# Side-chain swaps in a minibinder against a gp53-like domain

A lone tryptophan stands on one strand of the binding site of the target, a gp53-like domain-containing protein from Enterobacteriaceae. The strands of the site also display tyrosines, leucines and arginines, while its loops offer mostly small residues.

Target sequence: MAAFDAQLALIGYAKEPSGLIRQWVGGNTGGMVPGEAKVIELPFPFPSGILAVVPYTGALAPGFSASVGIKWSGKNQITLYNSSMTTAIADYGFIAYGR

The binder is a 77-residue miniprotein that meets this surface with its second and third helices.

Starting sequence: DFLRNPRPTPRQGIRALRRNARIARRAGNRDAEDVFRAVADDVRELVEGGDSEGTVFSFVMIVKDGIRYLRSIIANQ

Here is the predicted structure of the unmutated complex.
């Protein structure tokens, strides 16, 4: 994770011996205005399902983490919401944890 | 409380995550325990990897919002 900024345009995953899997995705939204949503697919579906998602978007206005909504469905889909009333989102990133 | 701290240090974030992992373990929620530990490890790796303080701070601030969510996983057990 030390290269999180350097890997925002990269997609990756890692498995632990315990079976916990991390999958990370970063990219550009093309400009999400307030109230818009974007569905992002993980590199592969988690075998059992998604346990948690931690969002990161490095170029956003102050308070952005409180303004970004995250929802997931199935074993491979993350929905990112621009919950800001005023600020567009240009970039996105997150790490998904699951089994 | 870490959740009310407007400028937590990375060490404070790691400690909060590990505390919540212990709470999850005591509640019998292995999935939540493993996630809290994994996130704490990821924060520590960012710090040890020499990432800028700004990048580490941004990640720690995002983790604050994530801790509130991760606690809800425990409540659903």
């Amino acid at each position: 994770m030390a290269a999180f900024d350097a890997q925002l345009a990269l997609i990756g995953y890692a498995k632990e011996p315990s079976g916990l899997i991390r999958q990370w995705v970063g990219g550009n939204t093309g400009g999400m205005v307030p109230g818009e949503a974007k569905v992002i697919e993980l590199p592969f579906p988690f075998p059992s399902g998604i346990l948690a998602v931690v969002p990161y978007t490095g170029a956003l206005a102050p308070g952005f983490s409180a303004s970004v909504g995250i929802k997931w469905s199935g074993k491979n889909q993350i929905t990112l919401y621009n919950s800001s009333m005023t600020t567009a989102i240009a970039d996105y990133g997150f790490i998904a944890y699951g089994r | 409380d870490f959740l009310r701290n407007p400028r937590p240090t990375p060490r404070q974030g790691i400690r909060a995550l590990r505390r919540n992992a212990r709470i999850a373990r005591r509640a019998g929620n292995r999935d939540a325990e493993d996630v809290f530990r994994a996130v704490a490890d990821d924060v520590r790796e960012l710090v040890e990897g020499g990432d800028s303080e700004g990048t580490v701070f941004s990640f720690v601030m995002i983790v604050k919002d994530g801790i509130r969510y991760l606690r809800s996983i425990i409540a659903n057990q």

All structures here are computed, and every statement about binding is a prediction from a modelled interface, not a measurement. Each round alters the current lead, meaning the best design so far, which at first is the starting sequence. Swapped positions always belong to the binder.

## Round 1: T to Y at position 55

T55, on helix 3, only grazes target Y56. With tyrosine in its place, predicted affinity is about the same. The ring rests against target Y56 and L60, but the added contact apparently brings little net benefit, and the swap is not kept.

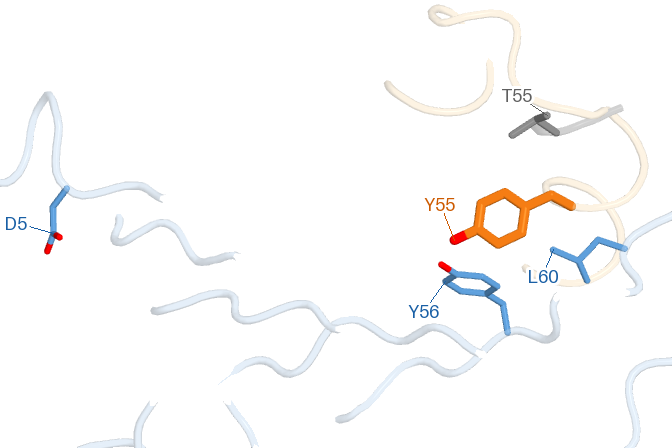
T to Y at position 55, with the old side chain gray, the new one orange, and target D5, Y56 and L60 blue. Throughout, dashed lines are the polar contacts of just the one model drawn; the text counts only contacts that most of the models share.

## Round 2: D to Y at position 31 and I to W at position 62

D31, on helix 2, lies against target L51 and forms a salt bridge with target R99. I62, on helix 3, touches target P55. Together the swaps are predicted to weaken binding greatly, and the variant has no reliable placement on the target. Lost charge pairing or excess bulk could be responsible, and this round cannot separate the two.

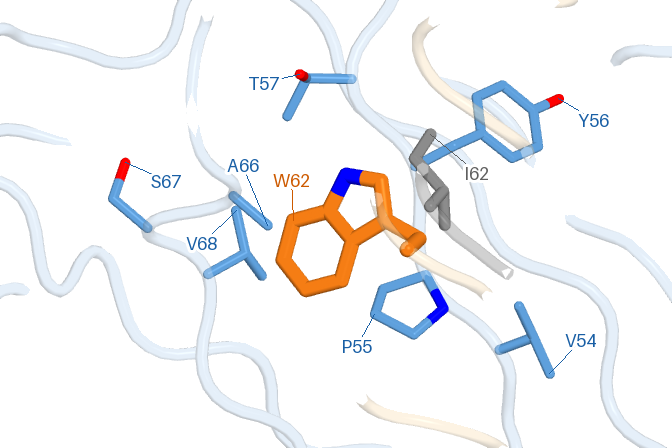
I to W at position 62, with target V54, P55, Y56 and A66.

## Round 3: D to W at position 34

D34, on helix 2, touches target L20 and also pairs with target R99. The tryptophan variant is predicted to bind more weakly. Its pose is too uncertain to read contacts from, but a large neutral ring cannot form a salt bridge with arginine, which is a plausible cause.

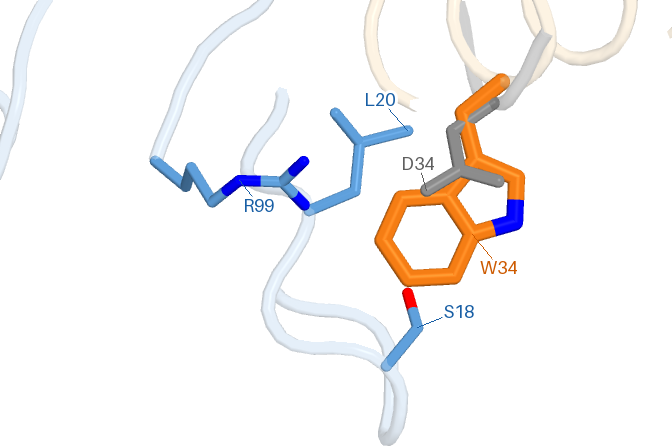
D to W at position 34, beside target S18, L20 and R99.

## Round 4: S to Y at position 58

S58, on helix 3, makes only glancing contact with target Y56. The swap leaves predicted binding essentially unchanged. Tyrosine lies along target Y56, T57, G58 and L60 and hydrogen bonds to the backbone of T57 and G58. The cost of fitting the ring and stripping water from the loop may offset these gains. Serine stays.

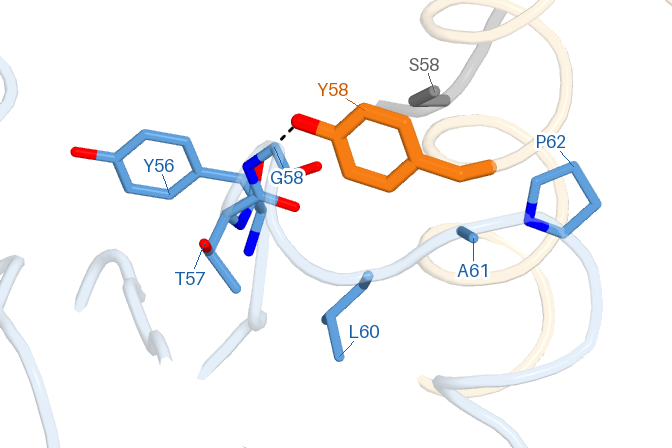
S to Y at position 58, with target Y56, T57, G58 and L60.

## Round 5: R to V at position 30 and V to R at position 39

On helix 2, R30 brushes target R99, and V39 sits against target Y97. Predicted affinity is far lower for this pair, and no dependable pose emerges. An arginine at 39 might crowd Y97 and bring positive charge near target R22, although the swap at 30 may contribute as well.

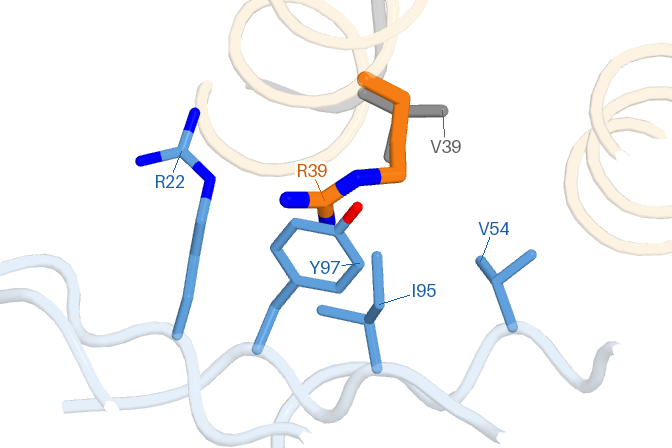
V to R at position 39, laid onto the earlier design's pose, with target R22, V54, I95 and Y97.

## Round 6: A to E at position 38

A38, on helix 2, nestles against target Y97 while its backbone hydrogen bonds to target R22. Glutamate is predicted to impair binding severely, leaving the complex without a well-defined arrangement. An acid near arginine can look attractive, but there is probably too little room, and target E16 may repel it.

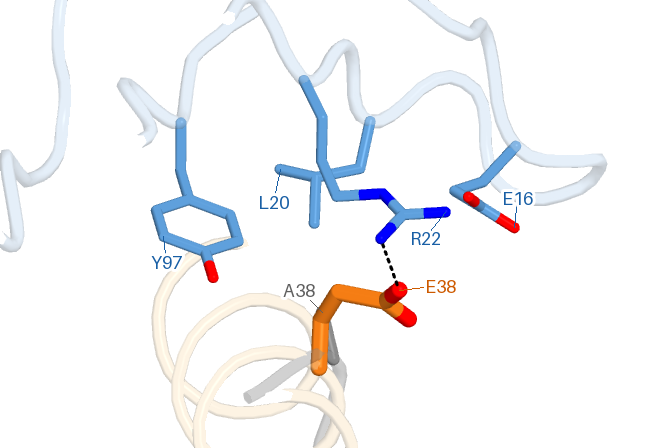
A to E at position 38, among target E16, L20, R22 and Y97.

## Round 7: F to I at position 59

F59, on helix 3, just reaches target Y56. The isoleucine variant is predicted to bind about as tightly as the current lead. It makes no lasting contact with the target, which suggests that the ring contributes little in this pose. Phenylalanine is retained.

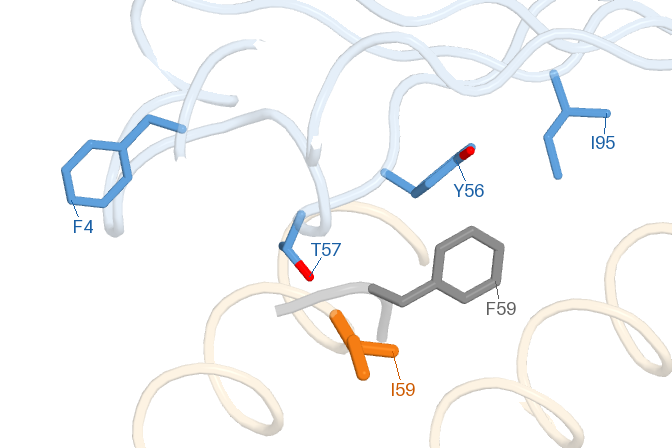
F to I at position 59, with target F4, Y56, T57 and I95.

## Round 8: D to Q at position 34 and E to Y at position 45

D34 contacts target L20 and R99, whereas E45, farther along helix 2, has no consistent partner. The combination is predicted to weaken binding. Q34 hydrogen bonds to R99, Y45 skims target A3, D5 and A6, and binder I62 gains contact with target L60. Trading a salt bridge for a neutral hydrogen bond is a likely cost, though neither swap is tested alone.

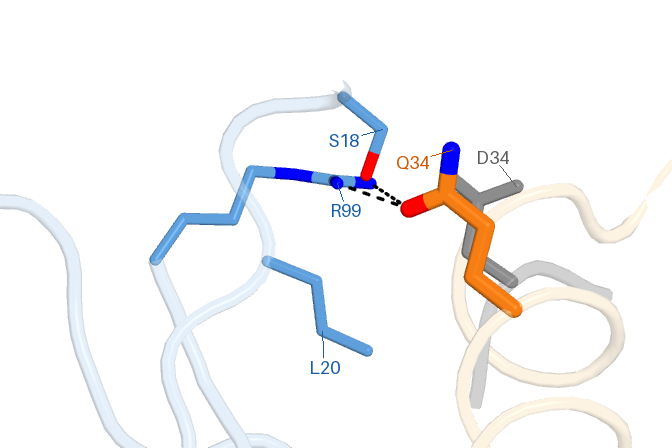
D to Q at position 34, beside target S18, L20 and R99.

## Round 9: D to Y at position 31

This time D31, which touches target L51 and pairs with target R99, is the only residue replaced. Predicted affinity is much lower, with no trustworthy pose. This swap is therefore enough to produce a loss like that in round 2, probably through the missing charge, the added bulk or both. The effect of tryptophan at 62 remains unknown, and the starting design is still the current lead.

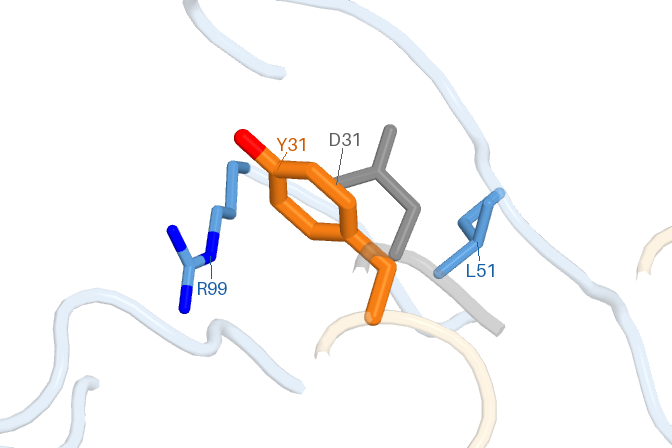
D to Y at position 31, with target L51 and R99.

## Round 10: D to T at position 42 and L to M at position 46

D42, on helix 2, lies against target R22 in a salt bridge and hydrogen bonds to target Y97. L46, a turn away, has no regular target contact. The double variant is predicted to bind more tightly and becomes the current lead.

T42 hydrogen bonds to R22 and Y97 and touches target I95, while M46 reaches target F4. The binder also shifts: its E45 now pairs with R22, and its A38 meets target E16 but loses the backbone bond to R22. Flexible, nonpolar methionine suits an aromatic neighbour, yet the gain could come from either swap or from the shift they produce.

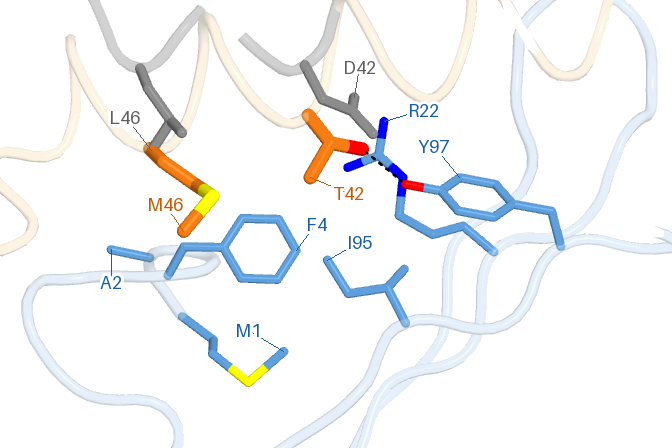
D to T at position 42 and L to M at position 46, with target F4, R22, I95 and Y97.

## Round 11: M to E at position 46 and D to L at position 51

In the current lead, both M46 and the loop residue D51 lean on target F4. Replacing them is predicted to impair binding. Neither new side chain holds a contact, and the pose moves, separating binder S58 from the backbone of target T57 and binder F59 from target I95. Contact with F4 may help to seat helix 3, although the two swaps cannot be judged separately.

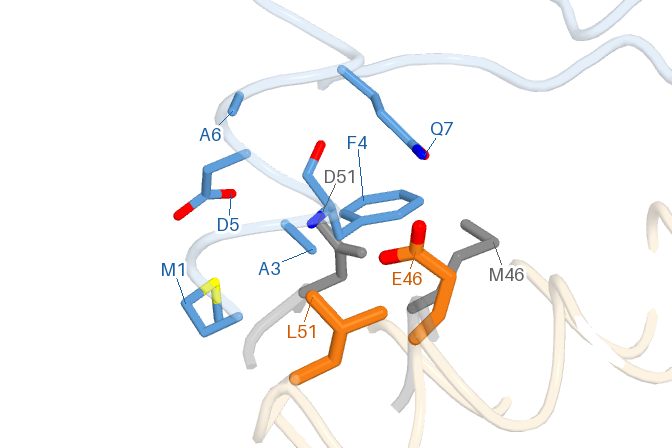
M to E at position 46 and D to L at position 51, with target M1, A3, F4 and D5.

## Round 12: V to S at position 35

V35, on helix 2, is tucked against target L20 and L51. With serine, the design is predicted to bind far more weakly, and its placement becomes uncertain. The leucines probably need a nonpolar partner, and a small hydroxyl side chain would cover them poorly while being costly to bury.

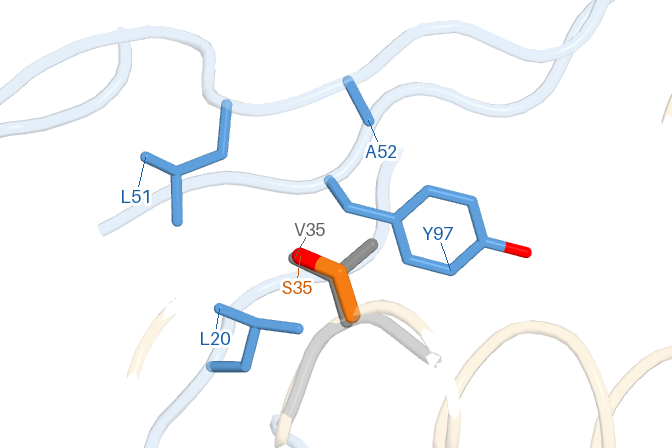
V to S at position 35, laid onto the earlier design's pose, with target L20, L51, A52 and Y97.

## Round 13: D to S at position 34

D34 now touches target S18 as well as L20, and keeps its salt bridge to target R99. Predicted affinity is lower with serine. S34 still meets L20 and hydrogen bonds to R99, so the missing charge is the likeliest explanation. That reading also fits the variants carrying tryptophan or glutamine here.

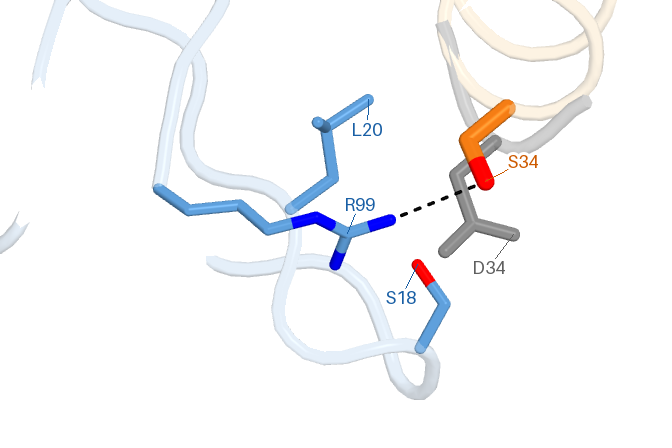
D to S at position 34, beside target S18, L20 and R99.

## Round 14: D to E at position 51

From its loop, D51 rests on target F4. Lengthening it to glutamate makes no appreciable difference to predicted binding. E51 retains the charge but only brushes target F4 and L8, suggesting that close packing by this residue matters little. The current lead keeps aspartate.

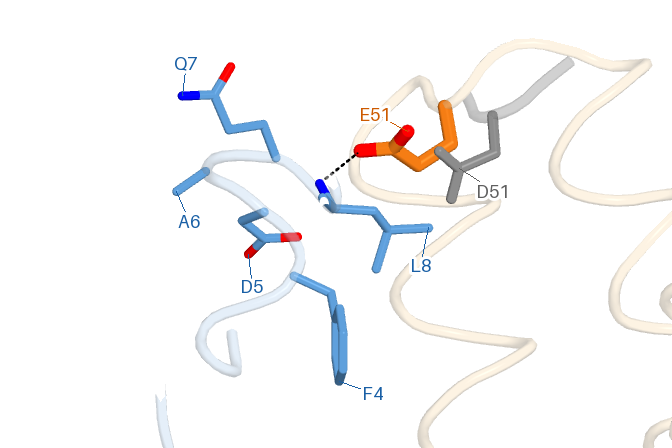
D to E at position 51, with target F4, D5, A6, Q7 and L8.

## Round 15: F to Y at position 57

F57, on helix 3, lightly touches target G63. Predicted affinity holds about level when the ring gains a hydroxyl. Y57 lies against target P62 and G63 and hydrogen bonds to the G63 backbone, a bond that may merely replace one with water. The swap is not carried forward.

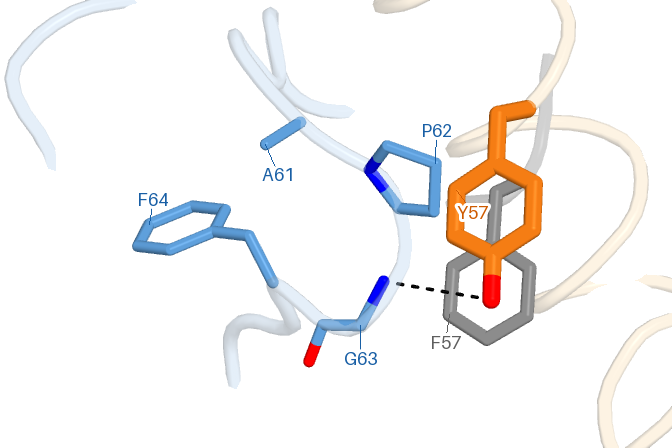
F to Y at position 57, with target A61, P62, G63 and F64.

## Round 16: I to S at position 62

I62, on helix 3, presses against target P55 and Y56. Serine is predicted to strengthen binding, and it joins the current lead. S62 stays in contact with P55 and adds a hydrogen bond to its backbone, while binder T55 settles onto Y56. A small polar residue probably satisfies an exposed backbone group and lets the helix sit more snugly.

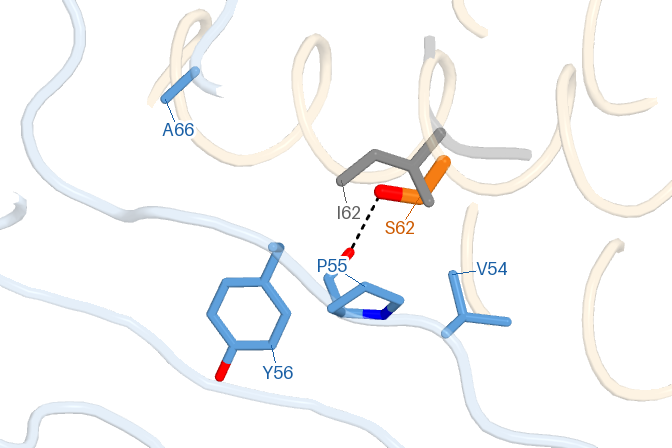
I to S at position 62, with target V54, P55, Y56 and A66.

## Round 17: T to D at position 42

T42 hydrogen bonds to target Y97 in the current lead. Restoring aspartate, with M46 and S62 in place, is predicted to improve binding, and the swap is kept.

D42 preserves that bond, forms a salt bridge with target R22, and fits against R22, I95 and Y97. Binder A38 regains its backbone bond to R22, and binder V35 and Y69 reach target Y97 and W72, respectively. In exchange, binder D34, A38 and E45 give up their respective contacts with target S18, E16 and R22.

A carboxylate seems better suited than a hydroxyl to serving arginine and tyrosine at once. This hints that methionine drives the gain in round 10, although that design differs at position 62.

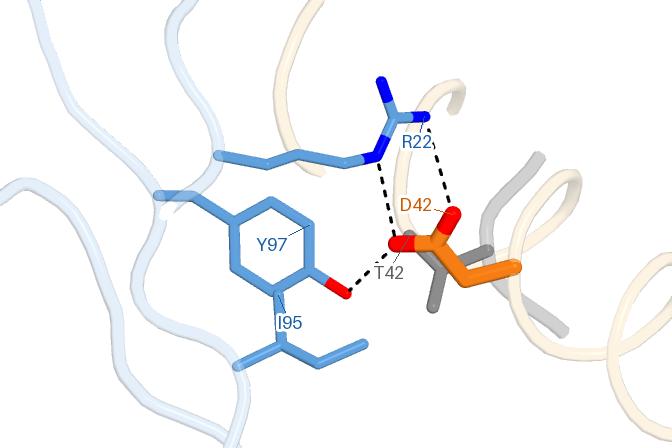
T to D at position 42, with target R22, I95 and Y97.

## Round 18: S to A at position 58

S58 now lies against target Y56 and A66 and hydrogen bonds to the backbone of target T57. Without its hydroxyl, the design is predicted to bind more weakly. A58 has no persistent target contact. The backbone bond is probably what matters, since tyrosine, which is tolerated in round 4, also makes it.

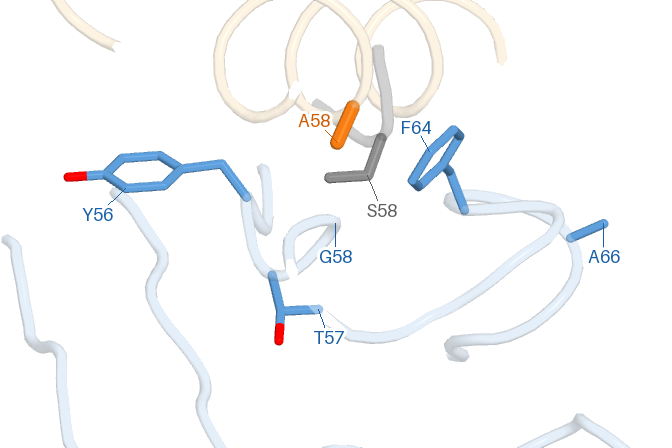
S to A at position 58, with target Y56, T57, G58 and A66.

## Round 19: Y to F at position 69

Y69, toward the end of helix 3, rests on the site's tryptophan, target W72. Predicted affinity is lower with phenylalanine, so tyrosine stays. F69 fails to hold a target contact, and binder V35 loses touch with target Y97. The hydroxyl may help to position the ring, but the contacts do not show how.

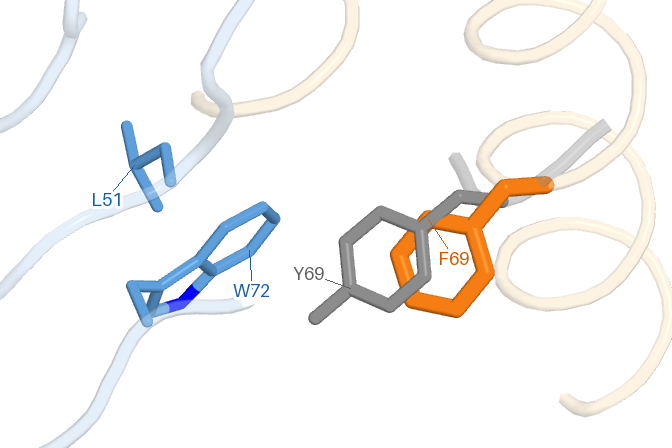
Y to F at position 69, with target L51 and W72.

## The final design

The best design overall is the one from round 17. It differs from the start by L to M at position 46 and I to S at position 62, and it is predicted to bind far more tightly, with a confidently modelled interface.

Final sequence: DFLRNPRPTPRQGIRALRRNARIARRAGNRDAEDVFRAVADDVREMVEGGDSEGTVFSFVMSVKDGIRYLRSIIANQ

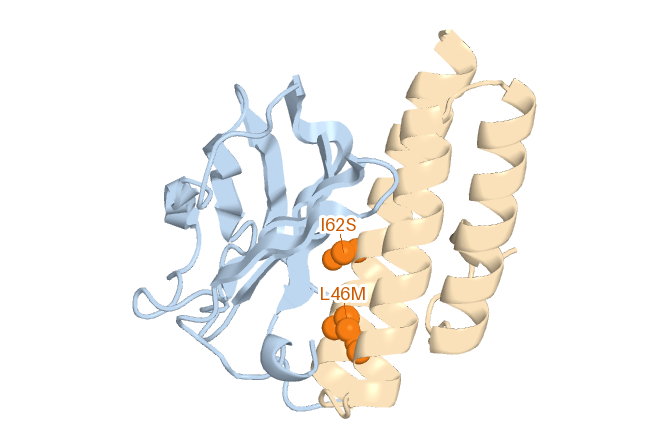
The whole final complex, with the target pale blue, the binder pale orange, and side chains that differ from the start as orange spheres.

## What this target wants from a binder

On helix 2, the predictions favor acids around a compact nonpolar centre. Aspartates at 31 and 34 pair with target R99, and aspartate at 42 engages target R22 and Y97. Between them, V35, A38 and V39 cover target L51 and Y97. Methionine is favored at 46, though it is never tested alone.

On helix 3, the predictions favor serines at 58 and 62, whose hydroxyls can bond to the target backbone at T57 and P55, and tyrosine at 69 against target W72. Binder positions 55, 57 and 59 tolerate the swaps tried, as does loop position 51 when it stays acidic.

The changes to avoid are removing the acids that face R99, making position 35 polar, putting a long charged residue at 38 or probably 39, and deleting the hydroxyl at 58 or 69. Extra contact alone is not enough: tyrosines at 55, 57 and 58 all touch more of the target without raising predicted affinity.